A methionine near the C-terminus of NapA, a neutrophil activating protein from Leptotrichiaceae, lay at the heart of the target site, among other hydrophobic side chains and close to a glutamate. A 69-residue minibinder was modelled with its first helix across this surface.

Target sequence: MEKALNNFLADLAVLSLKVKNYHWNVKGKGFFSIHKELDNIYENLDEQVDVIAERLLALDKRPLSTFKSFLENTKIKEGKNEEVSIDVVFSDLISDFTYMVSEAKDIKVKADEENDFGTSALLDEFILQSEKLLWMLKAAR

Starting binder: GLTPEERRDFLMVAKFFALKMILEHPGGSPEAIATVEEALRLLEASPEPDTPDGRENKRIFREYLAALQ

In silico complex, binder last:
């Protein structure tokens, strides 16, 4: 459980910074600002970082909390320090959140097998919120 | 006015925002309503022939507007 949660924590932390990267670097403007929606997304990811880190502490385990350890343990590819199109942002968010949901489901199965129902419940919430986001992203395309 | 790319980007982001507000704020959203009304105005003011994509976007935004009201 410790390793699985720490890998997921690294994924959350790196994805949060990636969404901030898109928040700062997205080009394309209109009446409705994508800037605000990306803000909401990374704020939710930062909240989930805290949820997972505190769950590890509640299990008497040590959460990863350094940039180096996050980068060494994540499968999320970082953004680039350059402008990014709205189309690329939507495509990358769909891809990354699809991966995140898949990983959360795998951890949930492991949590249930170990009778770690607290972890299972936290992952249920993440899965539901993320699948709703994915639906909205896919429906906009 | 908007370039074709900016218009496409606005419509995509408008669909996302409107659907988000419908699902998360059933009590209504004046900001989402204004966004959908602007999207419909842009689609209806187009000098281009009606296309299947244009008609589909109009249908979606009309459904979203009804849901927001």
């Amino acid at each position: 459980m410790e390793k699985a949660l720490n890998n997921f924590l690294a994924d959350l932390a790196v994805l949060s910074l990636k969404v901030k990267n898109y928040h700062w670097n997205v080009k394309g403007k209109g009446f409705f600002s994508i800037h605000k929606e990306l803000d909401n997304i990374y704020e939710n990811l930062d909240e989930q970082v805290d949820v997972i880190a505190e769950r590890l502490l509640a299990l008497d385990k040590r959460p990863l909390s350094t940039f180096k350890s996050f980068l060494e343990n994540t499968k999320i590819k970082e953004g680039k320090n350059e402008e990014v199109s709205i189309d690329v942002v939507f495509s990358d968010l769909i891809s990354d959140f699809t991966y995140m949901v898949s990983e959360a489901k795998d951890i949930k199965v492991k949590a249930d097998e170990e009778n770690d129902f607290g972890t299972s419940a936290l992952l249920d919430e993440f899965i539901l919120q993320s699948e709703k986001l994915l639906w909205m992203l896919k429906a906009a395309r | 006015g908007l370039t074709p790319e900016e218009r496409r980007d606005f419509l995509m982001v408008a669909k996302f925002f409107a659907l988000k507000m419908i699902l998360e704020h059933p009590g209504g959203s004046p900001e989402a309503i204004a966004t959908v009304e602007e999207a419909l105005r842009l689609l209806e003011a187009s000098p281009e022939p009606d296309t299947p994509d244009g008609r589909e976007n109009k249908r979606i935004f009309r459904e979203y507007l009804a849901a927001l009201q």

All structures and effects were computed rather than measured, with each outcome resting on how a predicted interface was rated.

In round 1, K20I/A34S was predicted to be neutral. On the binder's first helix, Ile20 lost the salt bridge that Lys20 made with target Glu37 but still touched Glu37 and Met136, suggesting that the charge pair was dispensable here. Position 34, on the second helix, had no stable target contact. The starting design remained the reference.

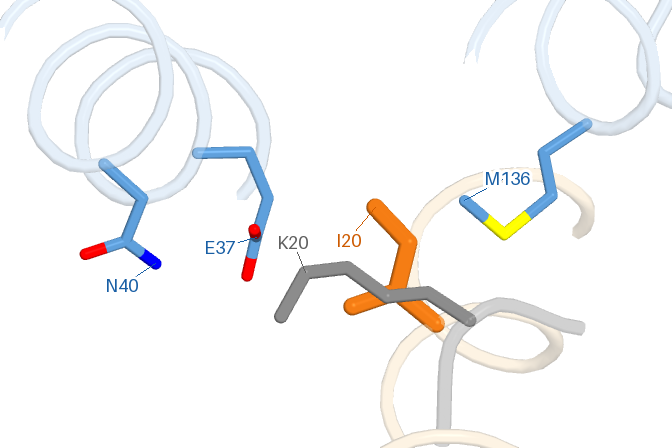
K20I near target Glu37 and Met136, with the old side chain gray, the new one orange and target residues blue. Each close-up shows one of several predicted models, with close polar atoms joined by dashes; the text counts only contacts that most of the models share.

Round 2 tested V13I/A34L, which left the modelled interaction about as strong as before. Binder Ile13 kept valine's contacts with target Ile34 and Ile86 and also reached Gly30, while binder Leu34 stayed off the interface. A salt bridge appeared between binder Glu24 and target Lys132 without net benefit, and neither change was kept.

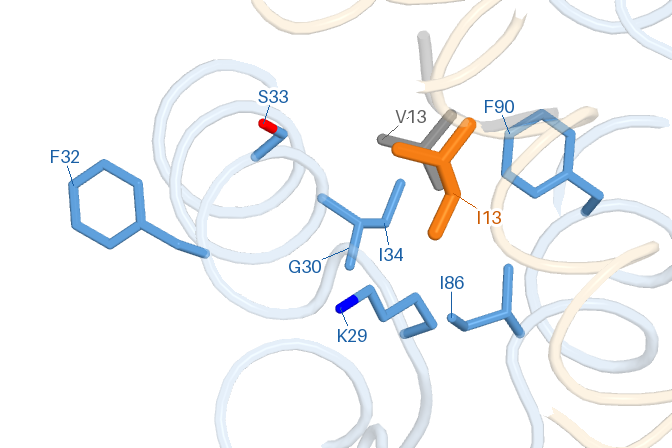
V13I beside target Gly30, Ile34 and Ile86.

M12K/E24M, in round 3, was predicted to weaken binding. Binder Met12 had nestled among target Ile86, Phe90, Ala140 and Arg141; lysine retained only Phe90 and paired with Asp87. That salt bridge may have been poor compensation for lost packing, although E24M also removed marginal contacts with target Lys132 and Met136.

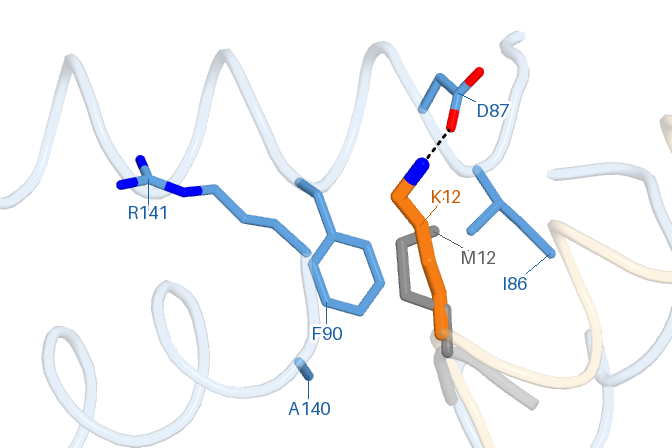
M12K among target Ile86, Asp87, Phe90, Ala140 and Arg141.

With K15T in round 4, the modelled interaction became much weaker. Binder Lys15 had rested against target Ala140 and hydrogen-bonded to its backbone, whereas the variant could not be placed reliably. Threonine was probably too short to make that bond.

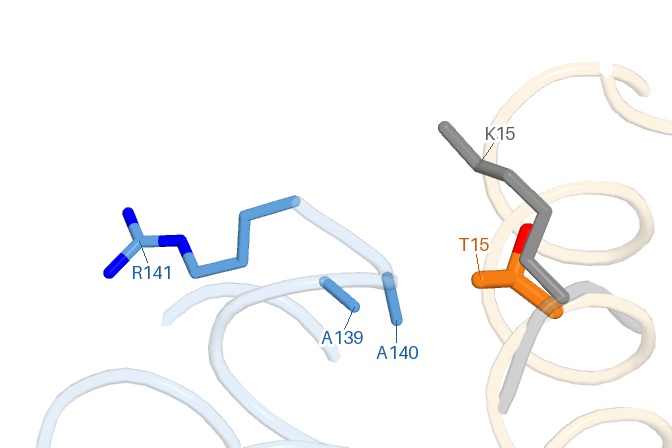
K15T overlaid on the earlier pose, near target Ala139, Ala140 and Arg141.

Round 5 introduced L23K, which was predicted to be strongly deleterious. Binder Leu23 had covered target Lys132, Trp135 and Met136, and no dependable binding arrangement emerged without it. A positive charge plausibly suited neither the hydrophobic patch nor the adjacent lysine.

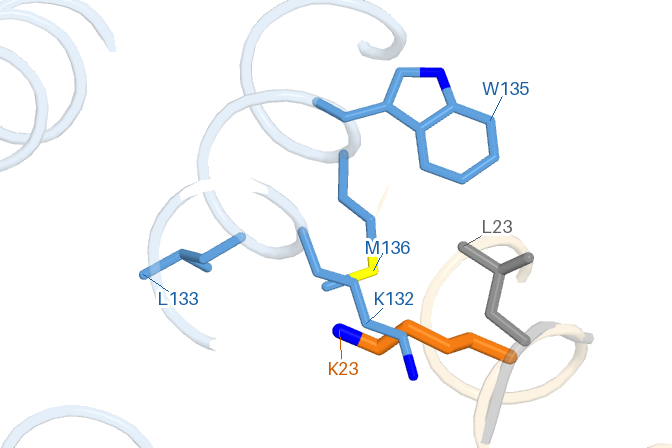
L23K overlaid on the earlier pose, near target Lys132, Trp135 and Met136.

In round 6, E38F was predicted to strengthen binding and entered the reference. Neither side chain at this position on the binder's second helix touched the target consistently, so direct contacts did not explain the gain.

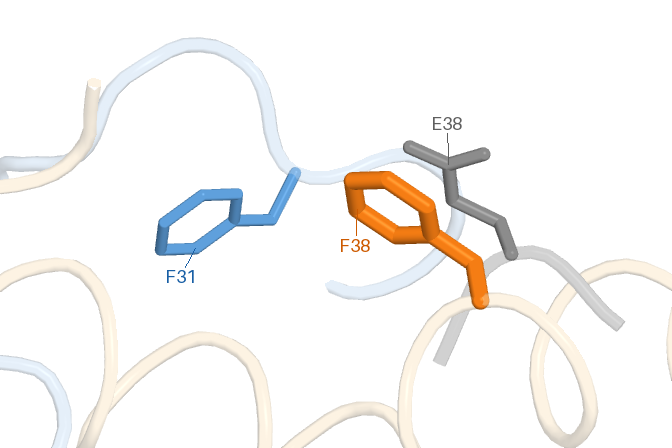
E38F with target Phe31.

F10I/M12N followed in round 7 and greatly weakened the modelled interaction. In the new reference, binder Phe10 lay against target Phe31 and Phe32, and binder Met12 against target Phe90. The variant's placement was uncertain. Losing the aromatic ring or putting a short polar amide at position 12 could each have been responsible.

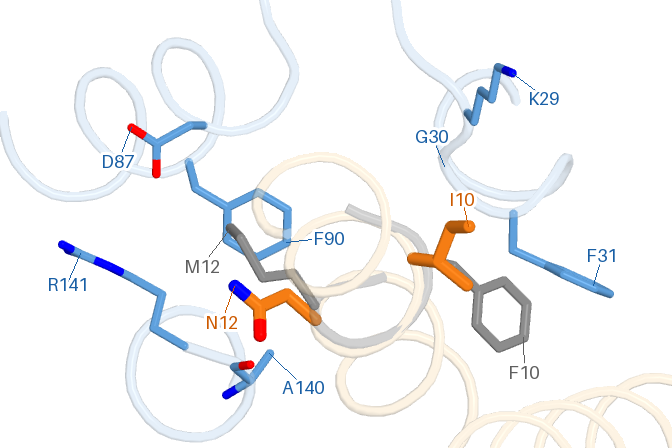
F10I/M12N with target Lys29, Phe31, Phe90 and Ala140.

Round 8 tested F10E, which was predicted to be beneficial and was carried forward. Binder position 10 exchanged its contacts with target Phe31 and Phe32 for one with Lys29, in a loop. Binder Leu2 and Asp9 also gained contact with that lysine, and binder Val13 with target Gly30. A polar side chain may have helped the helix settle against this loop, though Glu10 formed no salt bridge.

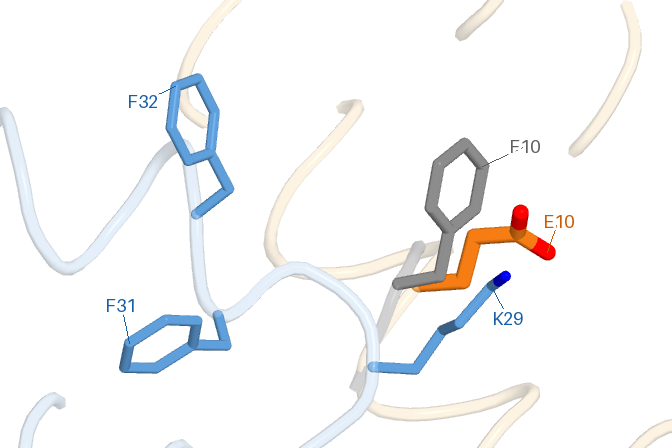
F10E near target Lys29, Phe31 and Phe32.

E6I/K20M, in round 9, was predicted to weaken binding sharply. Binder Ile6 touched target Lys29 as Glu6 had, but binder Asp9 no longer did. At binder position 20, methionine kept target Met136 and lost Glu37. Both changes removed a charge near an opposite one, and their effects could not be separated.

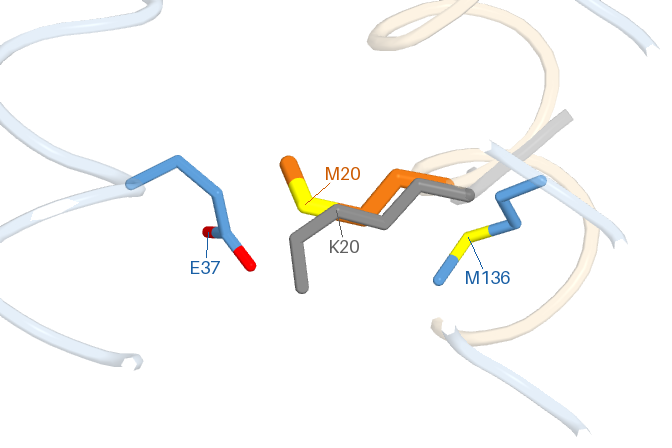
K20M beside target Glu37 and Met136.

In round 10, M12L made the modelled interaction weaker. Leucine preserved the contacts with target Phe90, Ala140 and Arg141 but missed Ile86, and binder Asp9 and Val13 lost touch with target Lys29 and Gly30, respectively. Hydrophobicity alone seemed insufficient, with methionine's longer, flexible chain probably fitting better.

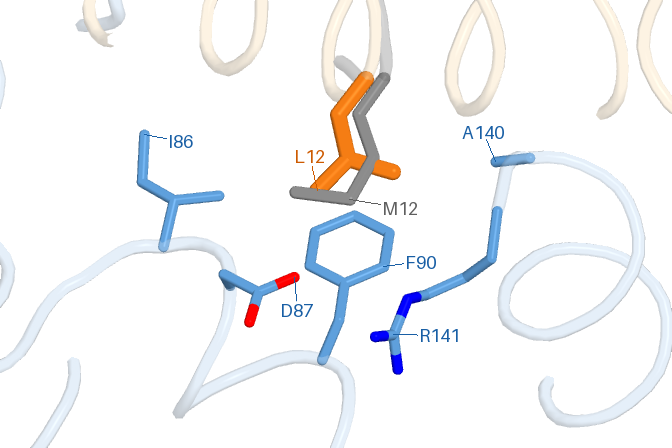
M12L among target Ile86, Phe90, Ala140 and Arg141.

The round 11 change, E10Q, was predicted to be neutral, and Glu10 was retained. Glutamine met target Lys29 just as glutamate had, implying that size and polarity mattered more here than negative charge.

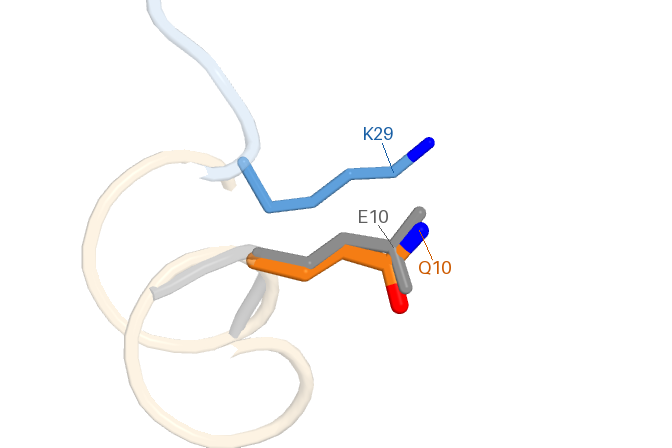
E10Q beside target Lys29.

Round 12 brought K20W, which was predicted to be highly deleterious. Tryptophan added target Asn40 and Ile41 to the existing contacts with Glu37 and Met136. However, binder Phe17 lost target Ser33 and Ile34, and binder Glu10 lost target Lys29. Although other contacts formed, the bulky ring may have pushed the helix out of its preferred position.

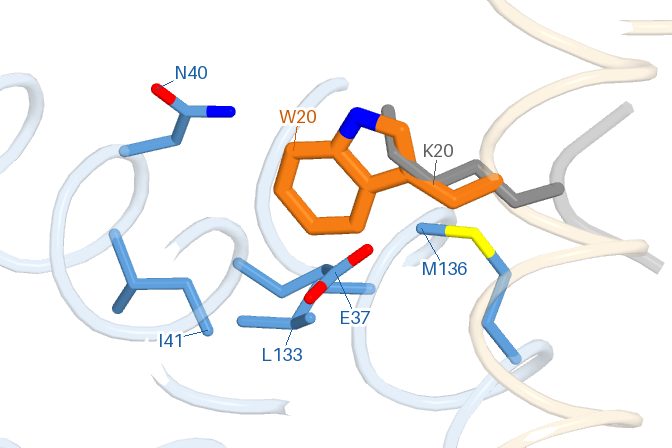
K20W near target Glu37, Asn40, Ile41 and Met136.

After F16N/D53E in round 13, the modelled interaction was far weaker. Binder Phe16 had sat among target Glu37, Phe90, Leu133, Met136 and Leu137, while binder Asp53, on the third helix, had no lasting contact. The variant yielded no trustworthy complex. Emptying a largely hydrophobic pocket was the likelier cause, though F16N was not tested alone.

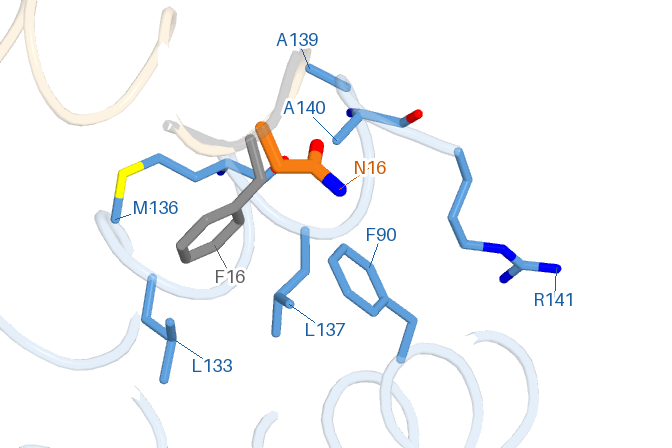
F16N overlaid on the earlier pose, among target Phe90, Leu133, Met136 and Leu137.

Round 14 tested K15E/L19F, which was predicted to weaken binding substantially. Binder Phe19 touched target Trp135, Met136 and Ala139, as leucine had. Binder Glu15 still reached target Ala140 but lost the backbone hydrogen bond, which a carboxylate cannot donate. This agreed with K15T, although crowding at position 19 could have contributed.

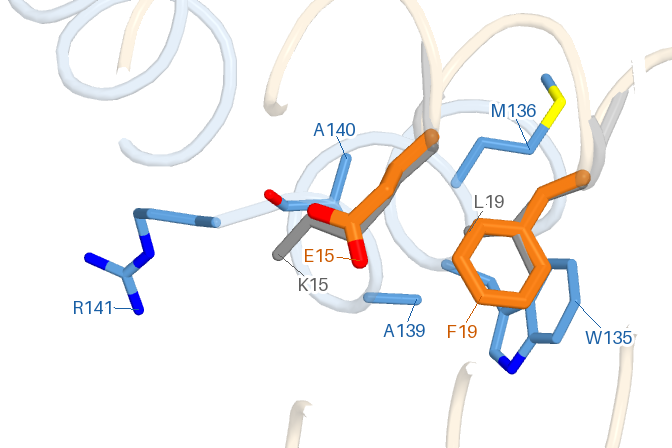
K15E/L19F near target Trp135, Met136, Ala139 and Ala140.

E6Y/V13Y, in round 15, left the modelled interaction much weaker. Binder Tyr6 only grazed target Gly28 and Lys29, while binder Tyr13 added Lys29 to valine's contacts. Binder Lys15 gained a backbone hydrogen bond to target Arg141, but binder Leu2 and Asp9 lost target Lys29, and binder Met12 lost target Ile86. One or both rings may have been too large beside the loop.

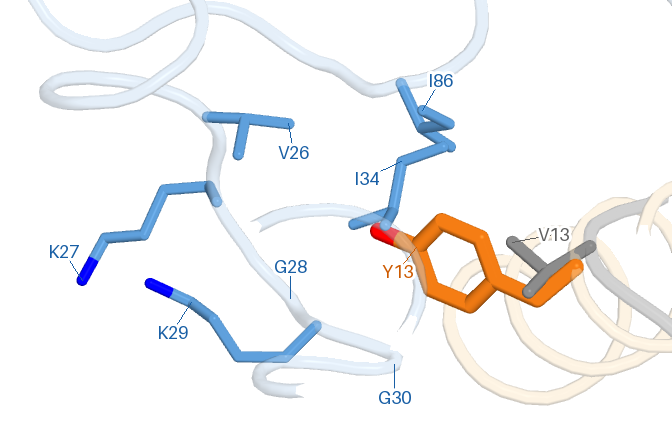
V13Y beside target Lys29, Gly30, Ile34 and Ile86.

In round 16, F16Y/P49A was predicted to be beneficial, and both changes joined the reference. Binder Tyr16 preserved phenylalanine's pocket contacts and added a hydrogen bond to target Glu37. Position 49, in a binder loop, made no persistent contact. The new hydroxyl offered a plausible explanation, but its contribution was not isolated.

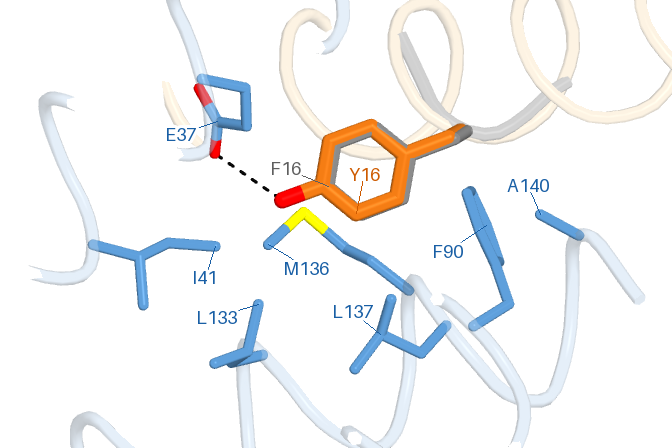
F16Y among target Glu37, Phe90, Leu133, Met136 and Leu137.

Round 17 applied E10F/E63K, which was predicted to be strongly deleterious. Unlike glutamate, binder Phe10 merely brushed target Lys29, and binder Asp9, Met12 and Leu19 lost target Lys29, Arg141 and Ala139, respectively. The result was consistent with round 8, although an indirect effect of position 63, off the interface on the third helix, remained possible.

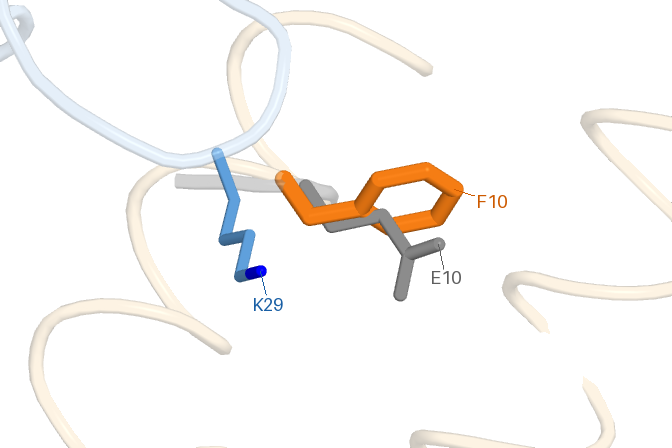
E10F beside target Lys29.

The best design was the round 16 variant, which carried F10E/F16Y/E38F/P49A. Its interface was modelled with confidence, and its predicted interaction was far stronger than that of the starting binder.

Final binder: GLTPEERRDELMVAKYFALKMILEHPGGSPEAIATVEFALRLLEASPEADTPDGRENKRIFREYLAALQ

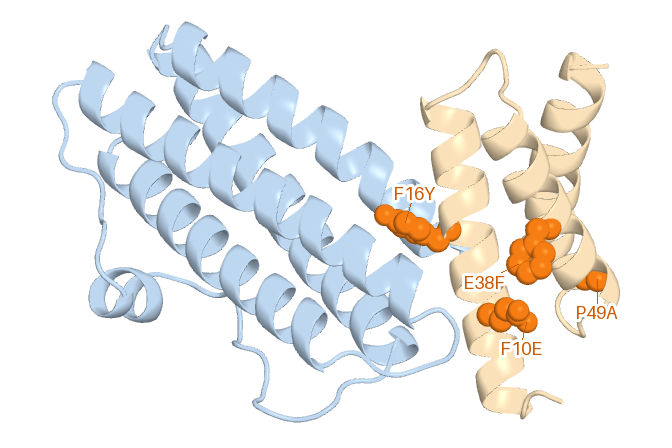
The final complex, with the target pale blue, the binder pale orange and side chains that differ from the start as orange spheres.

Overall, the predictions favored a binder whose first helix carried the interface. At its centre they favored an aromatic residue at position 16, in the pocket of target Phe90, Leu133, Met136 and Leu137, with tyrosine also able to bond to Glu37. Around it they favored binder Met12 against target Ile86 and Phe90, binder Lys15 at the backbone of target Ala140, and leucines at 19 and 23 over target Trp135 and Met136. Near the target's Lys29 loop, the preferred designs had glutamate or glutamine at 10, valine or isoleucine at 13, and glutamate at 6. Position 20 accepted lysine or, in the starting background, isoleucine, and binder Phe38 helped for reasons the contacts left open. The predictions disfavored leucine at 12, threonine at 15, tryptophan at 20 and lysine at 23. Less certainly, because the changes were paired, they also argued against polar residues at 12, an acid at 15, a small polar residue at 16 and large rings at 6, 13 or 19.